The target is acetyl-CoA carboxylase from Lactobacillaceae.

Target sequence: MKNDADTIIERIEPLFKRVPRTMYHIQCVNNKYDQVYNFFFITQPQHKRPHSIPLHSVHTYDLGYLETVIKAIKQRTQLSIEFTGFMGQRWPVAQKEIQFKKRWDED

Starting nanobody, numbered sequentially along the chain: QVQLVESGGGLVQAGGSLRLSCVVSGSVFNIDAMGWYRQAPGKQRELVAAIFDDGDTKYVDSVKGRFTISKDNAKKTVYLQMNSLKPEDTADYFCNLLYYSGNHRFVWGQGTQVTVSS

Predicted complex (target, then binder):
Amino acid sequence: MKNDADTIIERIEPLFKRVPRTMYHIQCVNNKYDQVYNFFFITQPQHKRPHSIPLHSVHTYDLGYLETVIKAIKQRTQLSIEFTGFMGQRWPVAQKEIQFKKRWDED
Amino acid sequence: QVQLVESGGGLVQAGGSLRLSCVVSGSVFNIDAMGWYRQAPGKQRELVAAIFDDGDTKYVDSVKGRFTISKDNAKKTVYLQMNSLKPEDTADYFCNLLYYSGNHRFVWGQGTQVTVSS
């Protein structure tokens, strides 16, 4: 059985082409309404809108568990992870504030 | 309430063609992307094709040149034209909708089975 981190990494592999002048990253969205962590693969060629591709939903809605998933992902890819919807939250094991970009439309 | 209804699956011989349709029902206005994914028995669900609100498309390498994704915005429908089908294309095919409603969200359809016989 594949775990959440394995699933995310495997779904990125066919999508990540390392095209020049293209930004790539993973987005993790805290969907408080559905109580789920949604993962997206983001691509943005220079001067174009970003495209978002759904990767996976982590239904274990626990920040400590999510921390283990994030750690496992970071060990297997150099892609950065953007966190949305985590304002004011801290990683329970690392005891560090979860870094995010401040947005006025953030929920 | 947003729902996706897939149709067009079935049994087809290798080399044949099928056209899948996925209709979006319910109130949704800010569609960012729609796509087709597939899941073969014992495998993970994988992206097949996506079409974005700017008209750009994306395909997995194994279907390039054989499959075409398209949309009809008036009918809120996305299509997958599948040509030159191979037994390895056998899978349950799922429609996906990416949209914005208070947050970025996505929804899956129930799936439509495609079986390609030798």

All structures and binding effects described here were computed, and none were measured.

Once H to T at position 104 was made in CDR3, the binder was predicted to grip the target more tightly than the starting design. Histidine had only grazed target N38 and F40, whereas threonine packed against F40, perhaps because a compact side chain fitted better beside that ring. Binder N103 also gained contacts with target V29 and N30, although binder R45 lost a hydrogen bond to target R11. This became the best design so far.

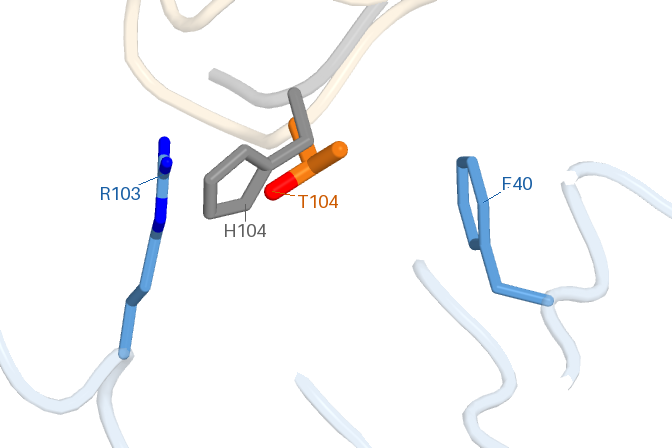
H to T at position 104 near target F40 and R103, with the old side chain gray, the new one orange and target residues blue. These views use one predicted model apiece and draw its polar contacts as dashes; only those that persist from model to model count as bonds in the text.

The next candidate changed F to Y at position 52, in CDR2, and predicted binding stayed about level. Phenylalanine had packed against H51 and I53 on a target strand. Tyrosine kept H51 and hydrogen-bonded to the backbone of target S52, but gave up I53, which binder Y37 picked up. The gains and losses may have cancelled, and phenylalanine stayed.

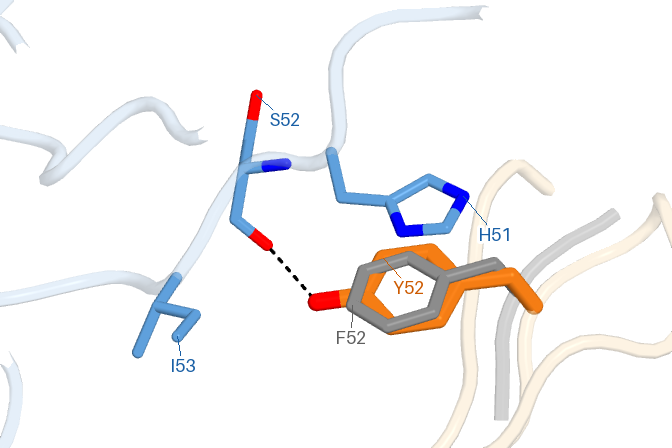
F to Y at position 52, with target H51, S52 and I53.

Carrying D to E at position 32, in CDR1, the modelled complex appeared about as stable as the best design so far. Neither acid made steady contact with the target, so the extra reach apparently had nothing to act on. The substitution was set aside.

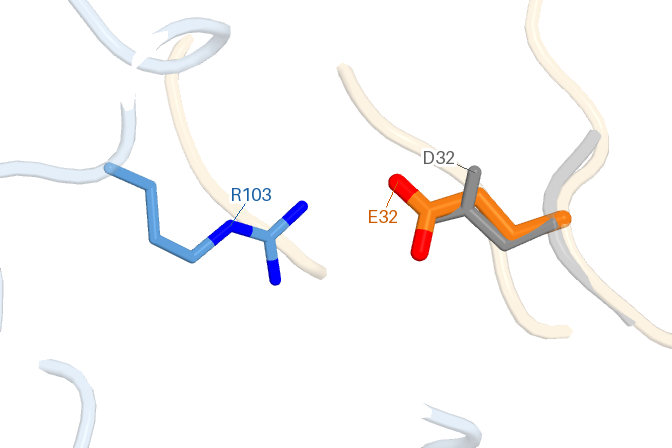
D to E at position 32, with target R103.

According to the prediction, a candidate combining K to R at position 58 (CDR2) and Y to N at position 100 (CDR3) bound much like the best design so far. Arginine preserved lysine's packing on target I53 and added a hydrogen bond to the backbone of target L15. Asparagine lost tyrosine's faint contact with target R103. The extra hydrogen bond came with no net benefit, and neither substitution was kept.

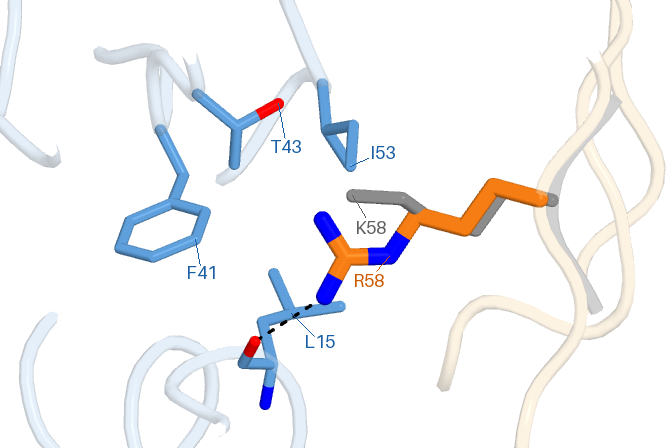
K to R at position 58, with target L15, F41, T43 and I53.

By the model's reckoning, F to W at position 52 together with Y to R at position 100 made a stronger binder than the best design so far. Tryptophan combined what phenylalanine and tyrosine had each offered, packing on target H51 and I53 while hydrogen-bonding to the target S52 backbone. Arginine found no steady partner. The contacts pointed toward tryptophan, though this pair alone could not assign credit. Both were carried forward.

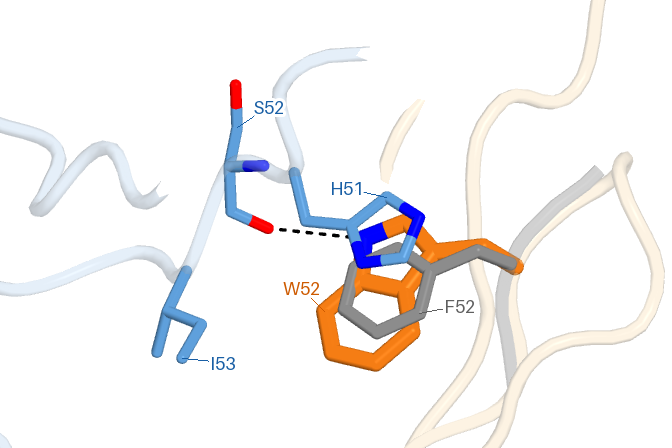
F to W at position 52, with target H51, S52 and I53.

Changing W to Q at position 52 made the binder's predicted binding far worse. No reliable bound arrangement emerged, so there were no new contacts to compare. Glutamine can donate a hydrogen bond but has no broad aromatic face, which suggested that ring packing against target H51 and its neighbours mattered. Tryptophan was retained.

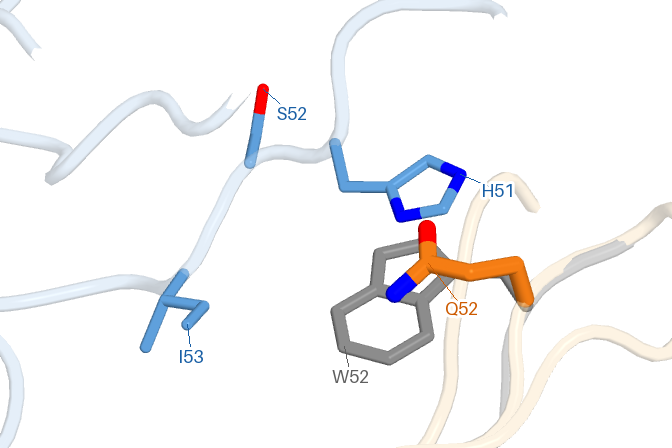
W to Q at position 52, with target H51, S52 and I53.

With W to F at position 52, the binder was expected to hold the target more loosely than the best design so far. Phenylalanine touched only target H51, losing I53 and the S52 hydrogen bond, and binder Y37 came away from target P54. Because binder R100 remained, this reversal isolated the value of tryptophan, which stayed.

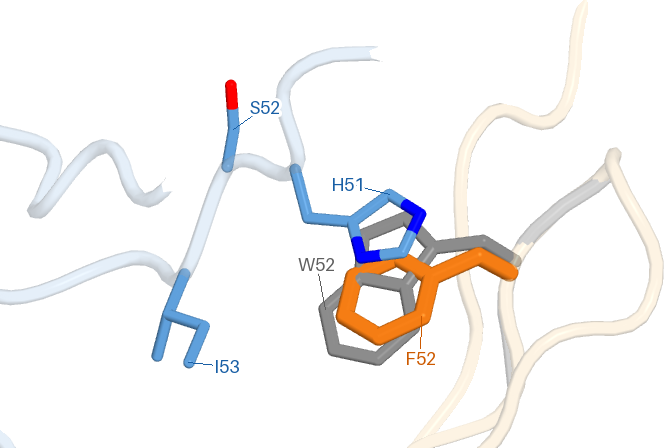
W to F at position 52, with target H51, S52 and I53.

Another candidate changed N to V at position 103, in CDR3, and the computed outcome was an improvement in binding. Asparagine had packed on target V29 and hydrogen-bonded to the target N30 backbone. Valine instead lay against target N31 and Y33. Nonpolar packing beside the tyrosine ring was plausibly worth more than a hydrogen bond that water could also supply. Valine joined the best design so far.

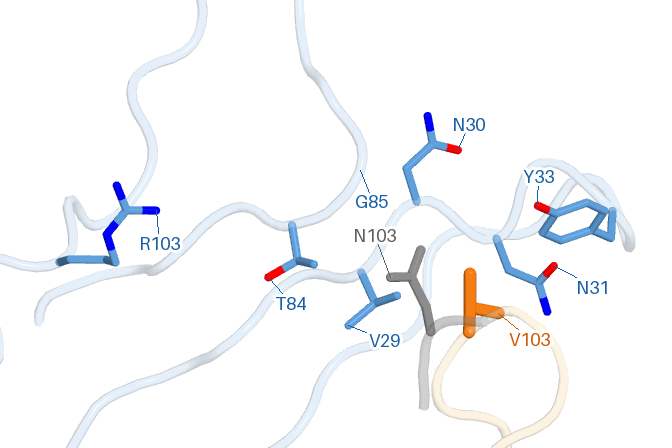
N to V at position 103, with target residues including V29, N30, N31 and Y33.

With F to N at position 106, also in CDR3, the predicted complex looked far less stable than the best design so far. Phenylalanine had rested on target N38, F40 and P54, while the variant could not be placed on the target with confidence. A polar amide may have been a poor match for this partly hydrophobic patch, and it was dropped.

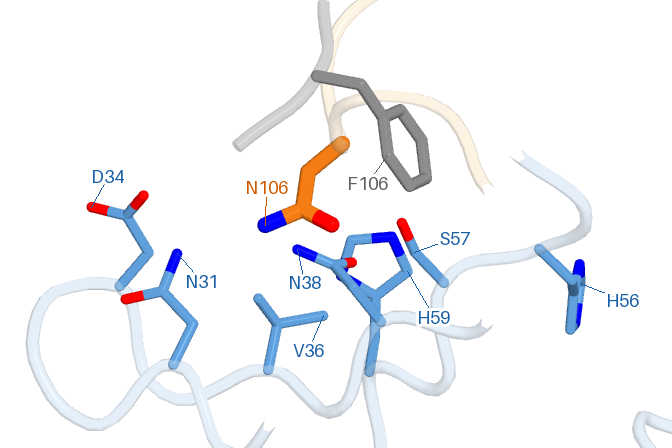
F to N at position 106, with the variant laid onto the earlier design's pose near target residues including N38, H56 and S57.

The prediction for D to Y at position 56 (CDR2), G to M at position 102 (CDR3) and F to L at position 106 was far worse binding than the best design so far. Binder D56 lost its salt bridge to target K48, and the whole nanobody sat differently. Its Y56 now met target R21 and Q46, its M102 lay among target I9, I12, F16, T77 and L79, and its L106 met target residues 75 to 78. These contacts belonged to another pose, so they could not identify a culprit. All three substitutions were discarded.

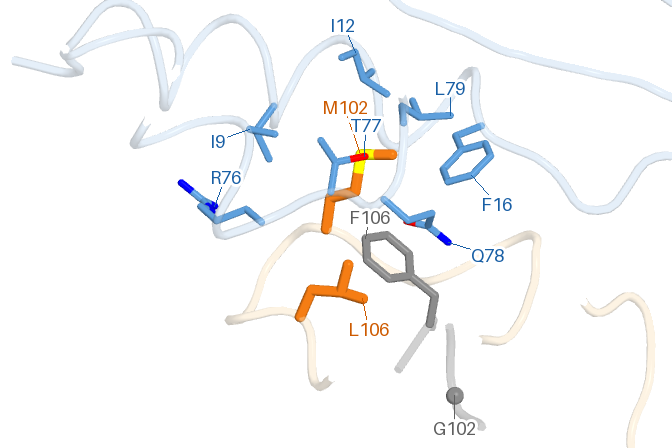
F to L at position 106 and G to M at position 102, with the old binder laid onto the new pose near target residues including I12, F16, R76 and T77.

The model rated F to T at position 106 a stronger binder than the best design so far. Threonine only brushed target N38, P54 and S57, so its own contacts did not explain the gain. However, binder V103 gained packing on target V29, and binder R105 on target Y33. Removing the ring may have let CDR3 settle, with threonine's branched shape and methyl group suiting the site where asparagine had not. Threonine was adopted.

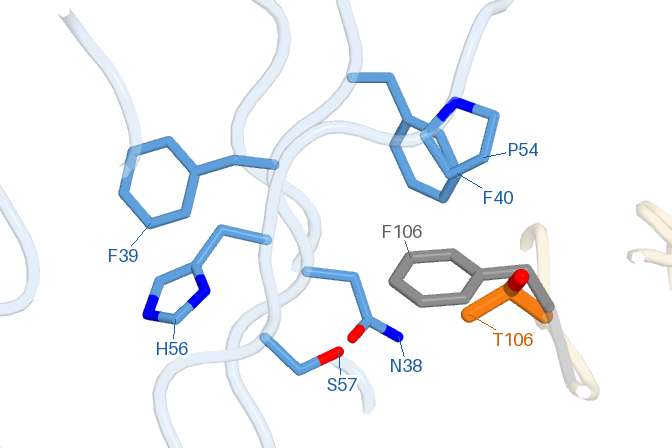
F to T at position 106, with target residues including N38, F40, P54 and S57.

Substituting K to W at position 58 made the modelled binding far worse. Lysine had packed on target I53, whereas tryptophan lay against target L15 and K17. Binder Y37 lost target I53, binder W108 lost target P54, and binder K64 ended up near the like-charged target K17. The rigid ring seemed to disturb a site that accepted flexible lysine or arginine, so lysine remained.

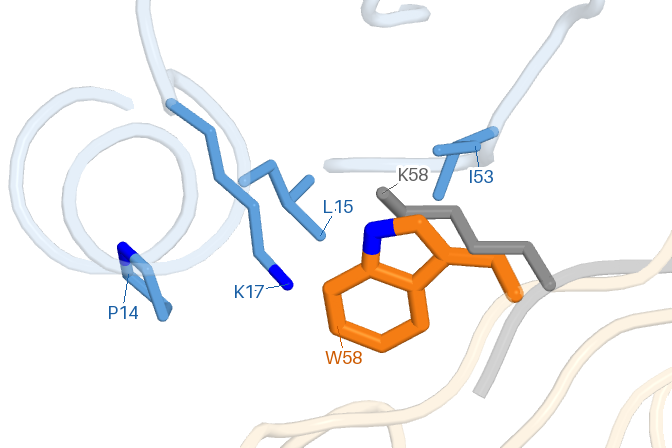
K to W at position 58, with target P14, L15, K17 and I53.

Once S to G at position 101 was made in CDR3, the expected grip was about as tight as that of the best design so far. Both residues merely skimmed target Y33, suggesting that the serine hydroxyl contributed little. Glycine was not carried forward.

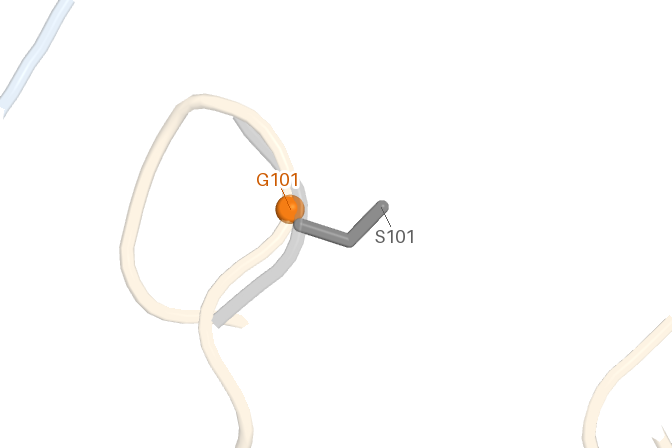
S to G at position 101, with no target residue close enough to draw.

A further candidate combined D to E at position 32, L to V at position 98 (CDR3) and S to R at position 101, and predicted binding improved. Glutamate now formed a salt bridge with target R103. Valine kept leucine's packing on target F40 but released target S52 and P54, and binder N96 took up P54. Arginine, like serine, scarcely reached target Y33. The salt bridge was a plausible contributor, but glutamate alone had been neutral earlier, so no single substitution could be credited. All three were kept.

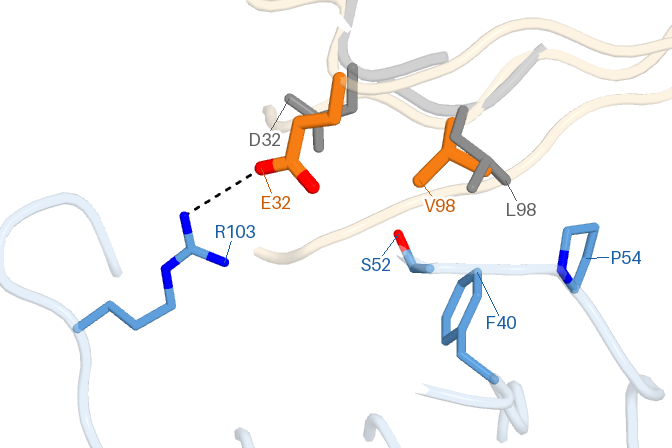
L to V at position 98 and D to E at position 32, with target F40, S52, P54 and R103.

Carrying V to L at position 103 and T to I at position 106, the computed complex appeared far less stable than the best design so far. Leucine held target V29 but lost N31 and Y33. Threonine by now packed on target F40, and isoleucine extended that to N38 and P54. Meanwhile, binder R105 lost a salt bridge to target D34, and binder Y37 and N96 lost target I53 and P54, respectively. The added bulk may have displaced CDR3, and neither substitution was kept.

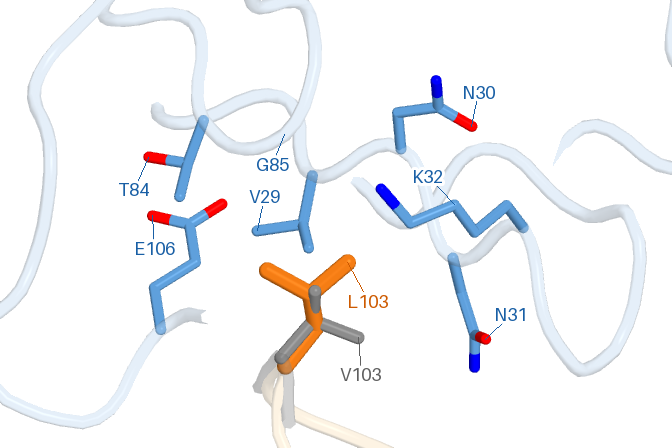
V to L at position 103, with target residues including V29, N30 and N31.

According to the prediction, A to D at position 33 (CDR1), V to Y at position 103 and R to Y at position 105 (CDR3) together bound far worse than the best design so far. Aspartate hydrogen-bonded to the backbone of target S52, which alanine had only grazed. But binder Y103 traded valine's contacts for target G85, and binder Y105 met target N31 in place of Y33 and the D34 salt bridge. Binder Q44 and K58 also lost contacts. New hydrogen bonds from binder R45 and R100 apparently could not compensate, and the set was dropped.

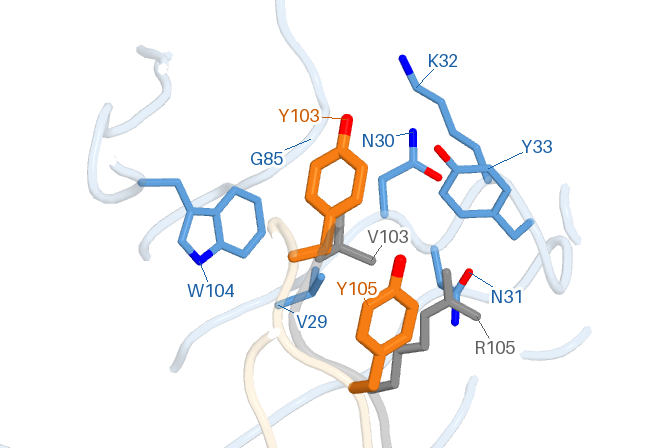
V to Y at position 103 and R to Y at position 105, with target residues including V29, N31, Y33 and G85.

In the model's estimate, A to L at position 33 with D to T at position 56 gave a weaker binder than the best design so far. Leucine, like alanine, hardly reached target S52. Threonine kept the packing on target H51 but, being uncharged, lost the salt bridge to target K48. Binder Y37 and N96 again lost target I53 and P54. The missing charge was a likely factor, though it was not isolated, and both substitutions were discarded.

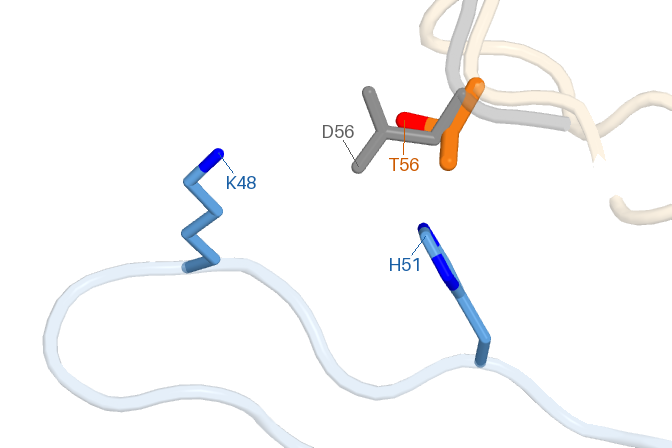
D to T at position 56, with target K48 and H51.

The best design overall carried E32, W52, V98, R100, R101, V103, T104 and T106. It was predicted to bind far better than the start, with a confidently modelled interface.

Final sequence: QVQLVESGGGLVQAGGSLRLSCVVSGSVFNIEAMGWYRQAPGKQRELVAAIWDDGDTKYVDSVKGRFTISKDNAKKTVYLQMNSLKPEDTADYFCNLVYRRGVTRTVWGQGTQVTVSS

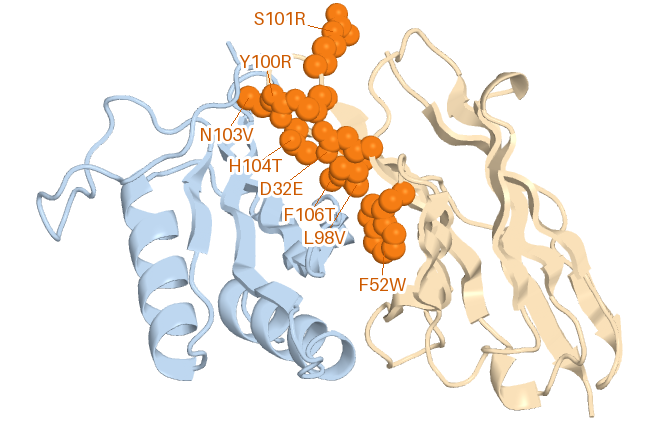
The whole final complex, with the target pale blue, the binder pale orange and side chains that differ from the start as orange spheres.

The predictions favored a binder that covered the target strand from H51 to P54. Tryptophan at binder position 52 supplied both a broad ring and a hydrogen bond, supported by binder Y37, K58, N96 and W108. In CDR3, they favored small, branched side chains: V98, T104 and T106 around target F40, and V103 against target V29, N31 and Y33.

Complementary charges surrounded that packing. Binder E32, D53, D56 and D61 paired with target R103, R49, K48 and K17, respectively, while binder R100 and R105 paired with target D105 and D34. Binder position 101 appeared tolerant.

The clearest things to avoid were glutamine or a return to phenylalanine at binder position 52, tryptophan at 58 and asparagine at 106. Larger residues at 103 and the loss of charge at 56 or 105 were also suspect, although they were tested only in combinations.